The target was a putative ATP-dependent zinc protease domain-containing protein from Thioalkalivibrio.

Target sequence: MSIRPTLPSSLTKTAFGGMLLGLALALAPVHAKEDPSSLAILGTVEDVEIVGEGIVLEARLDTGATSSSLNALNKEKFERDGEDWIRFDVIDPDDDDAYITLERPVERIVRIRRHSGESQERPVIAMEFCIGDQRIKGDTTLIDRTNLTYQALIGRTHLAGHILVDSGAEHTYAPDCGDDDS

Starting minibinder sequence: PKSVSIVFPYDKKKSTVAELEERAKRELAENYPDFNPNALIIVDAKKEVTFTFYRMTDEEFEELLQ

Structure prediction before any mutation:
Amino acid sequence: MSIRPTLPSSLTKTAFGGMLLGLALALAPVHAKEDPSSLAILGTVEDVEIVGEGIVLEARLDTGATSSSLNALNKEKFERDGEDWIRFDVIDPDDDDAYITLERPVERIVRIRRHSGESQERPVIAMEFCIGDQRIKGDTTLIDRTNLTYQALIGRTHLAGHILVDSGAEHTYAPDCGDDDS
Amino acid sequence: PKSVSIVFPYDKKKSTVAELEERAKRELAENYPDFNPNALIIVDAKKEVTFTFYRMTDEEFEELLQ
């Protein structure tokens, strides 16, 4: 049984004449992000708008959550043009007795098997929200959040690269993304 | 490792998620016998399905799901 030798790491002897010529490597950034000046500082609770729907929800901005989530009722999967779609109801924020029905393509479905034999199904869609002054599209899990304080949770699928969360602030910036070109 | 993922190409015209789940559990039993076949999260995507099994008890898995 042979043991793999470790690579020698003594590189000090190979430094022949210091070239001051720069390491100014013009490598294209592999993970280029939006200009840091476009990052917004928002609070732990903000209003967010579902882009194109006129639905403004109070949301928790949660850096500890991997995925965003949205309260979705009466979920019904269907097929449109060979693609998987889901129809669901959002509680109208202006009228608790009313619903607004949305339809979106399904990105994936997460199923959790339980020892009891029950399984929980969580459809995932791509939802675009207006958060502060930014339109941000990201994966959003559709679940029943009716009994939770906030109908929407904004997780890292929307926060990453766009928003810094100020843990001492709430309601700092109403959604304002405009409808006139972007 | 705390989990193992078994991934299949998925075409719903050719197989069901349930059929692929049984294949995944057989592979788990053969190659990862200390993993709990009941601690399972399934991700059903457009062209693949992923079965992630956890090396934990049923009770531990239920606590993870909170």
């Amino acid at each position: 049984m042979s043991i793999r030798p470790t690579l020698p790491s003594s590189l000090t002897k190979t430094a022949f004449g210091g070239m001051l010529l720069g390491l100014a490597l013009a490598l294209a950034p592999v993970h280029a992000k939006e200009d840091p000046s476009s990052l917004a500082i928002l609070g732990t609770v903000e209003d967010v708008e579902i882009v194109g729907e006129g639905i403004v929800l109070e949301a928790r901005l949660d850096t500890g959550a991997t995925s965003s989530s949205l309260n979705a009722l009466n979920k019904e999967k269907f097929e449109r043009d060979g693609e998987d779609w889901i129809r669901f109801d959002v509680i109208d924020p202006d009228d608790d007795d009313a619903y607004i029905t949305l339809e979106r393509p399904v990105e994936r479905i997460v199923r959790i098997r339980r020892h009891s034999g029950e399984s929980q199904e969580r459809p995932v869609i791509a939802m675009e929200f207006c958060i502060g002054d930014q339109r941000i599209k990201g994966d959003t899990t559709l679940i029943d959040r009716t009994n939770l304080t906030y109908q929407a949770l904004i997780g890292r699928t929307h926060l990453a690269g766009h928003i810094l969360v100020d843990s001492g602030a709430e309601h700092t910036y109403a959604p304002d993304c405009g409808d006139d070109d972007s | 490792p705390k989990s193992v993922s078994i991934v299949f190409p998925y075409d719903k015209k050719k197989s069901t998620v349930a059929e692929l789940e049984e294949r995944a559990k057989r592979e788990l039993a053969e190659n990862y016998p200390d993993f709990n076949p009941n601690a399972l999260i399934i991700v059903d995507a457009k062209k693949e399905v992923t079965f992630t099994f956890y090396r934990m008890t049923d009770e531990e898995f239920e606590e993870l799901l909170q």

All structures and binding outcomes described here were predicted by computation, not measured.

## Variant 1: position 40

The first substitution was L to P at position 40, in the binder's second strand. L40 packed against target R113 and shared a backbone hydrogen bond with it. The variant was expected to be a much weaker binder and was dropped. It could not be placed reliably on the target. Proline lacks a backbone NH and fits poorly in strands, so it probably disrupted the pairing.

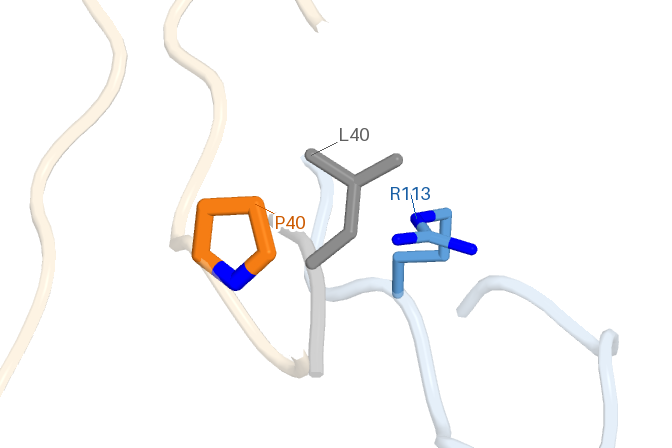
L to P at position 40 near target R113, with the old side chain gray, the new one orange and the target blue. Here and below, any dashes link polar atoms that lie close in one sampled model; a bond that most other predictions lack is treated as absent in the text.

## Variant 2: position 44

Further along that strand came D to E at position 44. D44 made a backbone hydrogen bond with target I109, and both packed against and formed a salt bridge with target R111. Predicted affinity increased, and this variant became the parent. E44 kept the hydrogen bond and salt bridge, though not the packing. Binder K46 gained a salt bridge with target E83, and binder E62 settled against target H115. The longer side chain may have reached R111 with less strain.

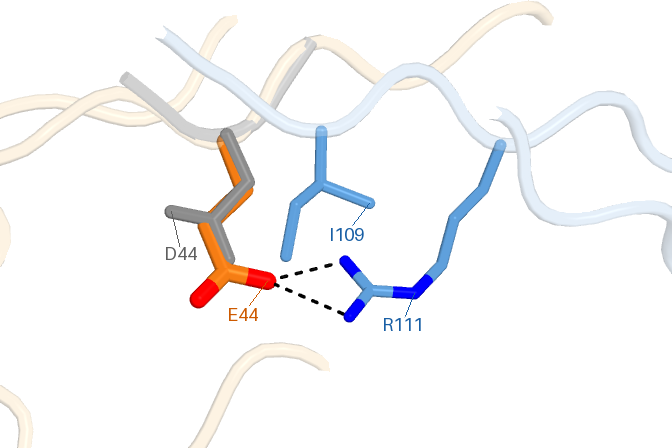
D to E at position 44, with target I109 and R111.

## Variant 3: position 12

K to I at position 12 changed a loop residue that formed a salt bridge with target D84. This was predicted to be strongly deleterious, so the parent stayed. I12 had no lasting contact with the target, and losing the charge pair was the likeliest cause.

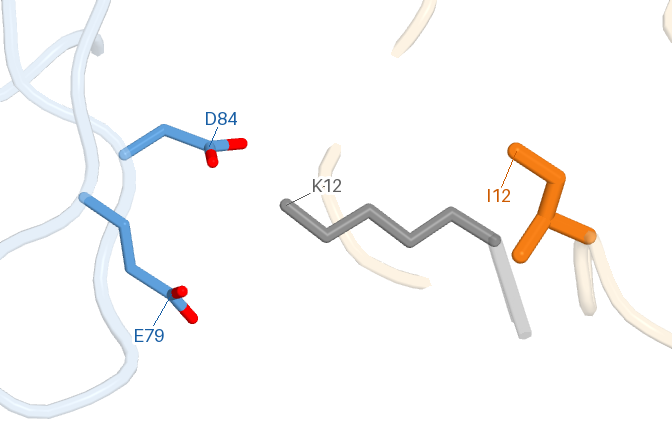
K to I at position 12, with target E79 and D84.

## Variant 4: position 44

E to R at position 44 reversed the charge that paired with target R111. The substitution was expected to hurt and was not kept. R44 preserved the backbone bond to I109 but formed its salt bridge with target D84, while sitting near the positive target K77. Binder K12 lost its own bridge to D84, and binder I42 stopped packing against target R113. The arginine seemed to displace an existing pair while giving up the one with R111.

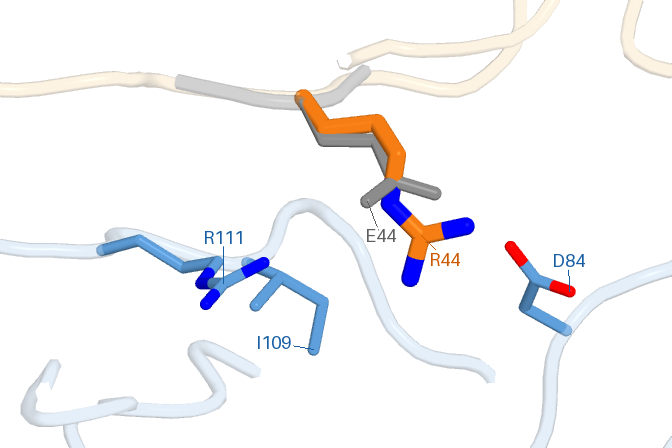
E to R at position 44, with target D84, I109 and R111.

## Variant 5: position 43

V to T at position 43 altered a strand residue that rested against target R108. Predicted affinity decreased, and valine was retained. T43 still touched R108, so the contacts did not explain the result. Threonine has nearly the same shape, but its hydroxyl may have been less suited to the spot than a methyl.

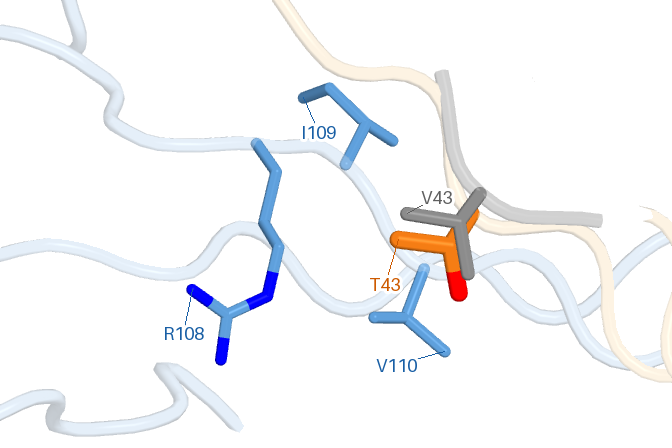
V to T at position 43, with target R108, I109 and V110.

## Variant 6: position 40

L to F at position 40 put an aromatic ring in place of the leucine that packed and hydrogen-bonded with target R113. The variant was expected to bind far more weakly and was discarded. F40 still lay against R113, but the binder shifted, the backbone bond disappeared, and binder I42 lost its contact with R113. The ring was probably too bulky to let the strands pair closely.

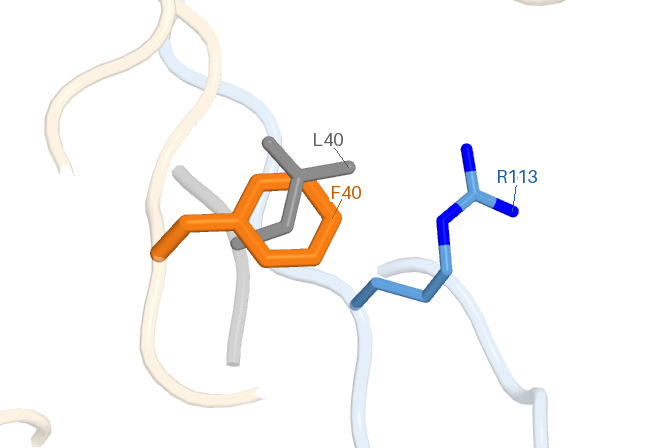
L to F at position 40, with target R113.

## Variant 7: position 46

K to Y at position 46 replaced the loop lysine that paired with target E83. It was predicted to be deleterious, leaving the parent unchanged. Y46 found no stable partner, so the salt bridge was apparently lost with nothing to compensate.

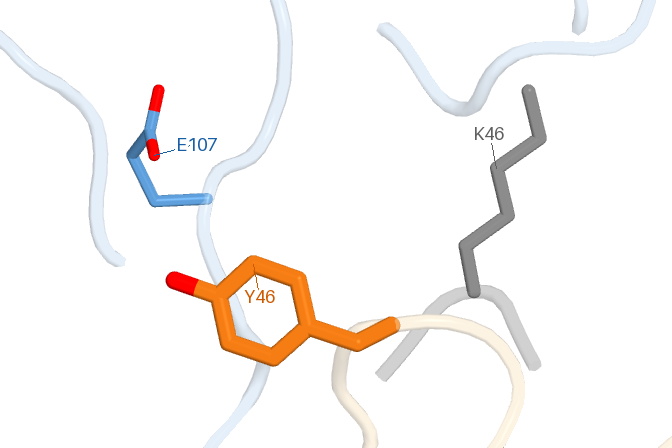
K to Y at position 46, with target E107 and the old binder overlaid on the new pose.

## Variant 8: position 40

L to G at position 40 removed the side chain that lay against target R113. This was expected to hurt, and leucine stayed. G40 kept the backbone bond but lost the packing. Its penalty was smaller than that of proline or phenylalanine, suggesting that both the backbone bond and the leucine side chain contributed.

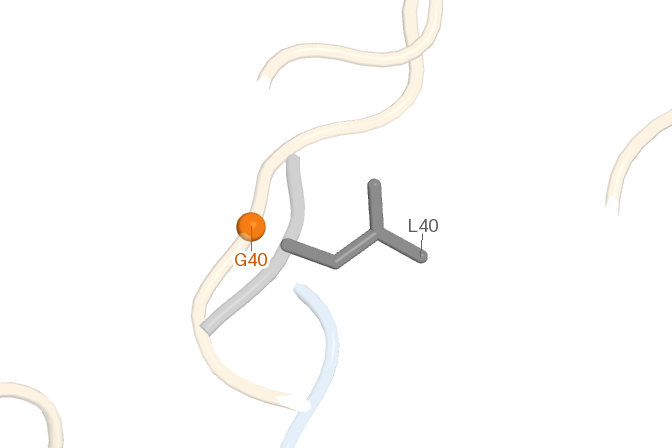
L to G at position 40, with the old binder overlaid on the new pose and no target residue near enough to draw.

## Variant 9: position 21

In the binder's first helix, E to I at position 21 replaced a salt bridge partner of target R113. Predicted affinity decreased sharply, and the substitution was dropped. I21 packed against R113, while binder I42 no longer did. New packing by binder E44 on target R111 and by binder E62 on target R114 did not make up for it. R113 appeared to favor an opposite charge here over a nonpolar contact.

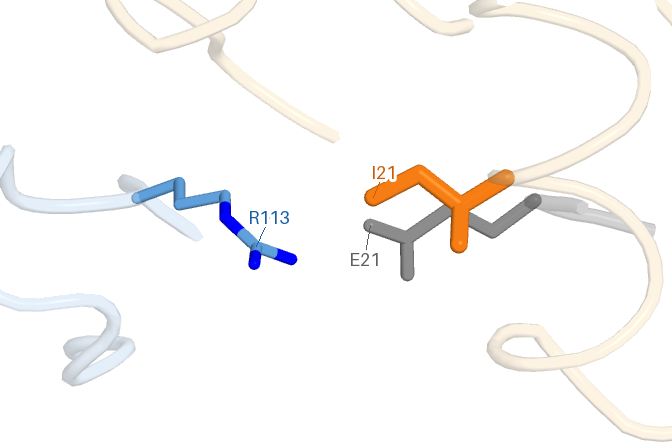
E to I at position 21, with target R113.

## Variant 10: positions 6, 36 and 50

This variant combined I to F at position 6 in the first strand, N to Y at position 36 in a loop, and T to I at position 50 in the third strand. None of the old residues touched the target consistently. It was expected to be a stronger binder, and all three substitutions passed into the new parent.

The binder shifted, with Y36 and A39 now against target H115, while F6 and I50 stayed off the interface. Binder K25 moved near the like-charged target R113, and packing was lost between binder I42, E62 and L65 and target R113, H115 and R114, respectively. Y36 may have given the histidine a useful aromatic neighbor, or the other two may have firmed up the fold, but none was tested alone.

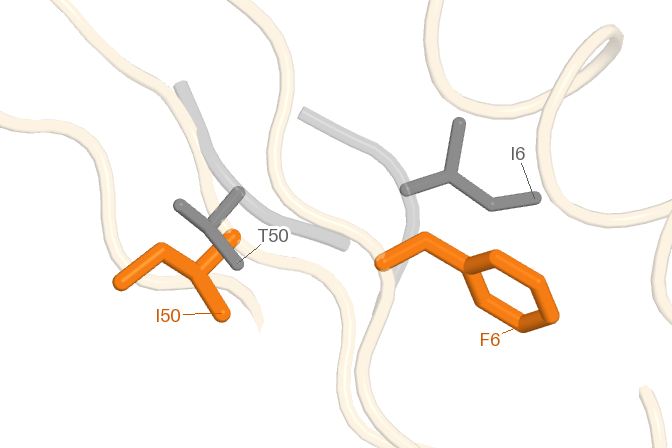
I to F at position 6 and T to I at position 50, with no target residue near enough to draw.

## Variant 11: position 46

K to H at position 46 again replaced the partner of target E83. The substitution was predicted to be neutral and was not adopted. H46 traded the salt bridge for a hydrogen bond to the backbone of target V106. That may have supplied the compensation tyrosine lacked, although the two were tested in different parents.

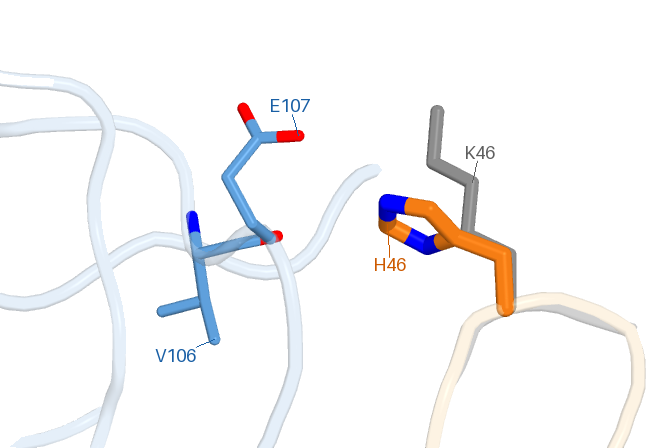
K to H at position 46, with target V106 and E107 and the old binder overlaid on the new pose.

## Variant 12: position 44

E to D at position 44 restored the starting residue where glutamate bonded with target I109 and R111. Predicted affinity decreased greatly, so E44 stayed. No dependable bound arrangement emerged. The direction agreed with variant 2 and suggested that side-chain length mattered as well as charge, though it was unclear why aspartate was so disruptive in this parent.

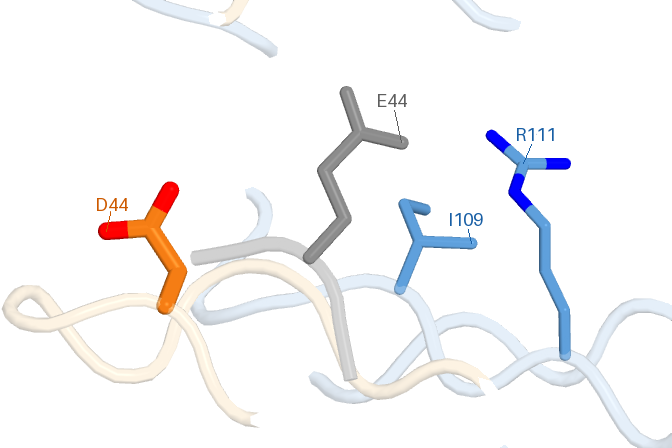
E to D at position 44, with target I109 and R111 and the variant overlaid on the parent's pose.

## Variant 13: position 64

L to V at position 64 shortened a residue in the second helix that had no regular contact with the target. Predicted affinity was essentially unchanged, and the parent was kept. The binder moved, but V64 also stayed off the interface, which probably explained the tolerance.

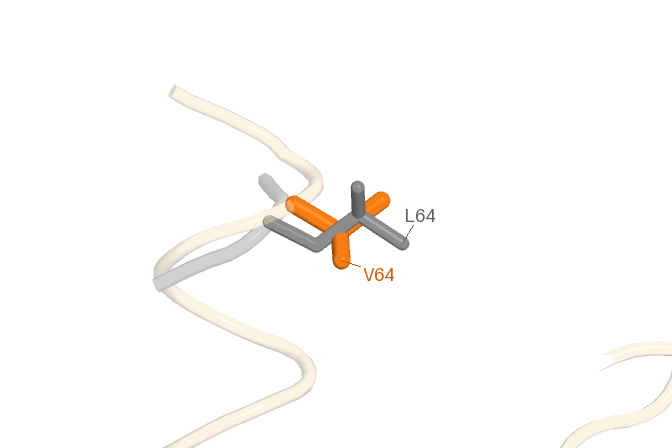
L to V at position 64, with no target residue near enough to draw.

## Variant 14: positions 40, 45 and 61

L to E at position 40, A to Q at position 45 and F to E at position 61 were made together. L40 paired with target R113, the loop residue A45 grazed target R108, and F61 in the second helix packed against target I112 and R114. The set was predicted to be highly deleterious and was discarded. The binder had no convincing position on the target. Putting charges at two nonpolar contact sites was a plausible cause, even beside arginines, but the effects could not be separated.

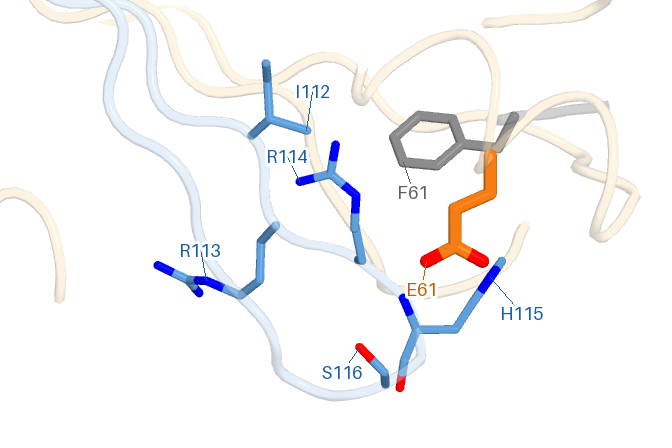
F to E at position 61, with target I112 through S116 and the variant overlaid on the parent's pose.

## Variant 15: position 42

I to M at position 42 changed a strand residue whose backbone bonded with target R111. It was expected to neither help nor hurt, and isoleucine was retained. The binder shifted, and M42 kept the bond while adding packing against R111. The main contribution here probably came from the backbone, which both residues supplied.

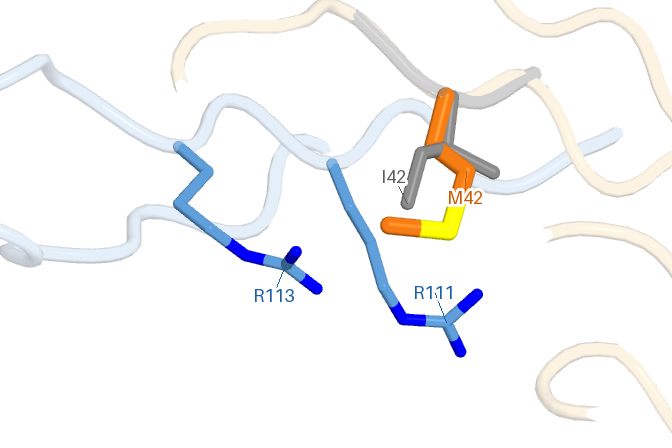
I to M at position 42, with target R111 and R113 and the old binder overlaid on the new pose.

## Variant 16: positions 21, 39 and 46

The substitutions were E to P at position 21, A to T at position 39 and K to Q at position 46. E21 and K46 formed salt bridges with target R113 and E83, and the loop residue A39 touched target H115. This variant was expected to be a weaker binder and was not carried forward.

P21 had no stable contact, Q46 only brushed target V106, and T39 packed and hydrogen-bonded with target R114. As the binder shifted, its N38, I41 and I42 gained contacts with target H115, I112 and R113, but its Y36 and L40 lost their packing. The missing salt bridges or a proline in the helix could have been responsible.

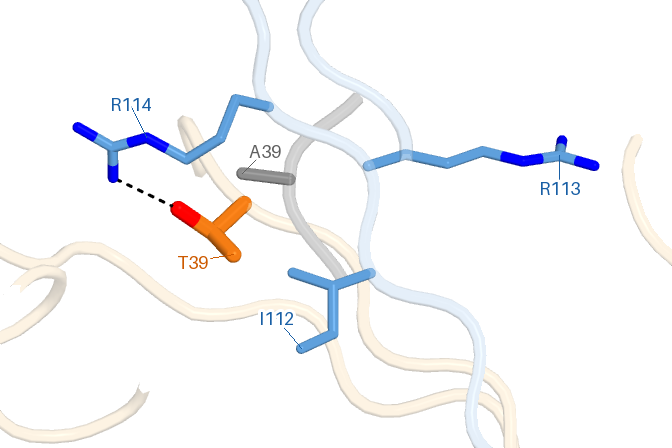
A to T at position 39, with target I112, R113 and R114 and the old binder overlaid on the new pose.

## Variant 17: positions 3, 39 and 62

S to R at position 3, A to D at position 39 and E to R at position 62 came together. S3 in the first strand was off the interface, A39 touched target H115, and E62 in the second helix formed a salt bridge with target R114. The combination was predicted to be neutral, and the parent stayed.

Neither new arginine held on to the target. In a shifted pose, D39 formed a salt bridge with R114 and hydrogen bonds with H115, packing against both. Binder D58 traded its hydrogen bond with H115 for a bridge to R114, and binder N38 engaged H115 as Y36 let go. The gains and losses may have cancelled.

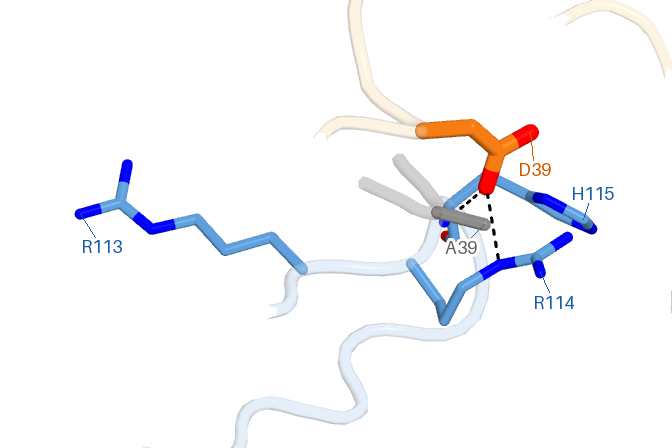
A to D at position 39, with target R113, R114 and H115.

## Variant 18: position 61

F to R at position 61 replaced the ring that packed against target I112 and R114. This was expected to hurt badly and was dropped. R61 hydrogen-bonded to the backbone of target R113 but lost the packing, and binder L65 also came away from I112. New contacts from binder D58 to target R114 and H115 did not compensate. A positive side chain probably suited neither the nonpolar I112 nor the nearby arginines.

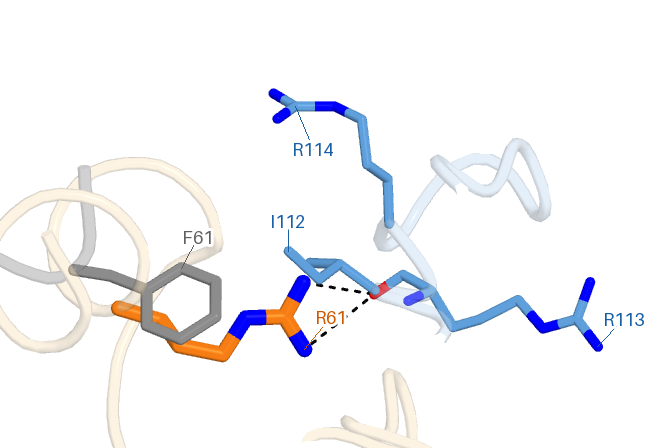
F to R at position 61, with target I112, R113 and R114.

## The best design and what the target favored

Variant 10 was the best overall, and was expected to be a much stronger binder than the starting design, with a confidently modelled interface. It carried I to F at position 6, N to Y at position 36, D to E at position 44 and T to I at position 50.

Final sequence: PKSVSFVFPYDKKKSTVAELEERAKRELAENYPDFYPNALIIVEAKKEVIFTFYRMTDEEFEELLQ

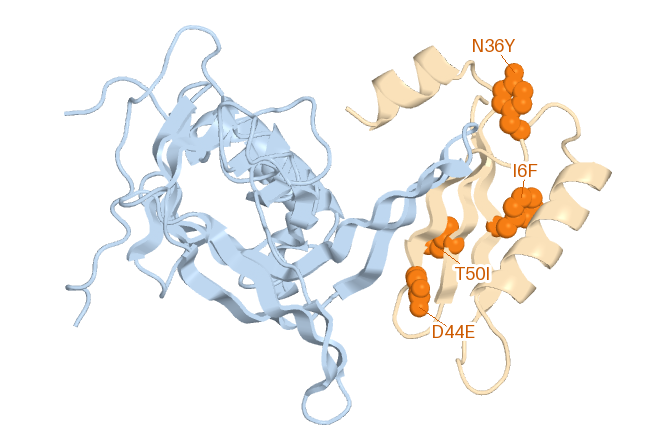
The final complex, with the target pale blue, the binder pale orange and the side chains that differ from the start as orange spheres.

The predictions favored a binder strand paired through positions 40, 42 and 44 with target R113, R111 and I109. Leucine suited position 40, valine suited 43, and 42 accepted isoleucine or methionine. The target's arginines were best met by well-placed acids, especially E21 for R113 and E44 for R111. Binder E62 also paired with target R114, though it was never changed alone.

Binder F61 and L65 provided nonpolar cover for target I112, while Y36, A39 and D58 surrounded target H115. At the edge, position 46 accepted lysine or histidine. K12 mattered in an early parent, although its bridge to target D84 was not among the final contacts.

The predictions argued against proline, glycine or phenylalanine at 40, threonine at 43, aspartate or arginine at 44, tyrosine at 46, arginine at 61, and isoleucine in place of the charges at 12 and 21. Added contacts did not improve predicted binding when they came at the cost of the strand pairing, the acid at 21 or the nonpolar packing at 61.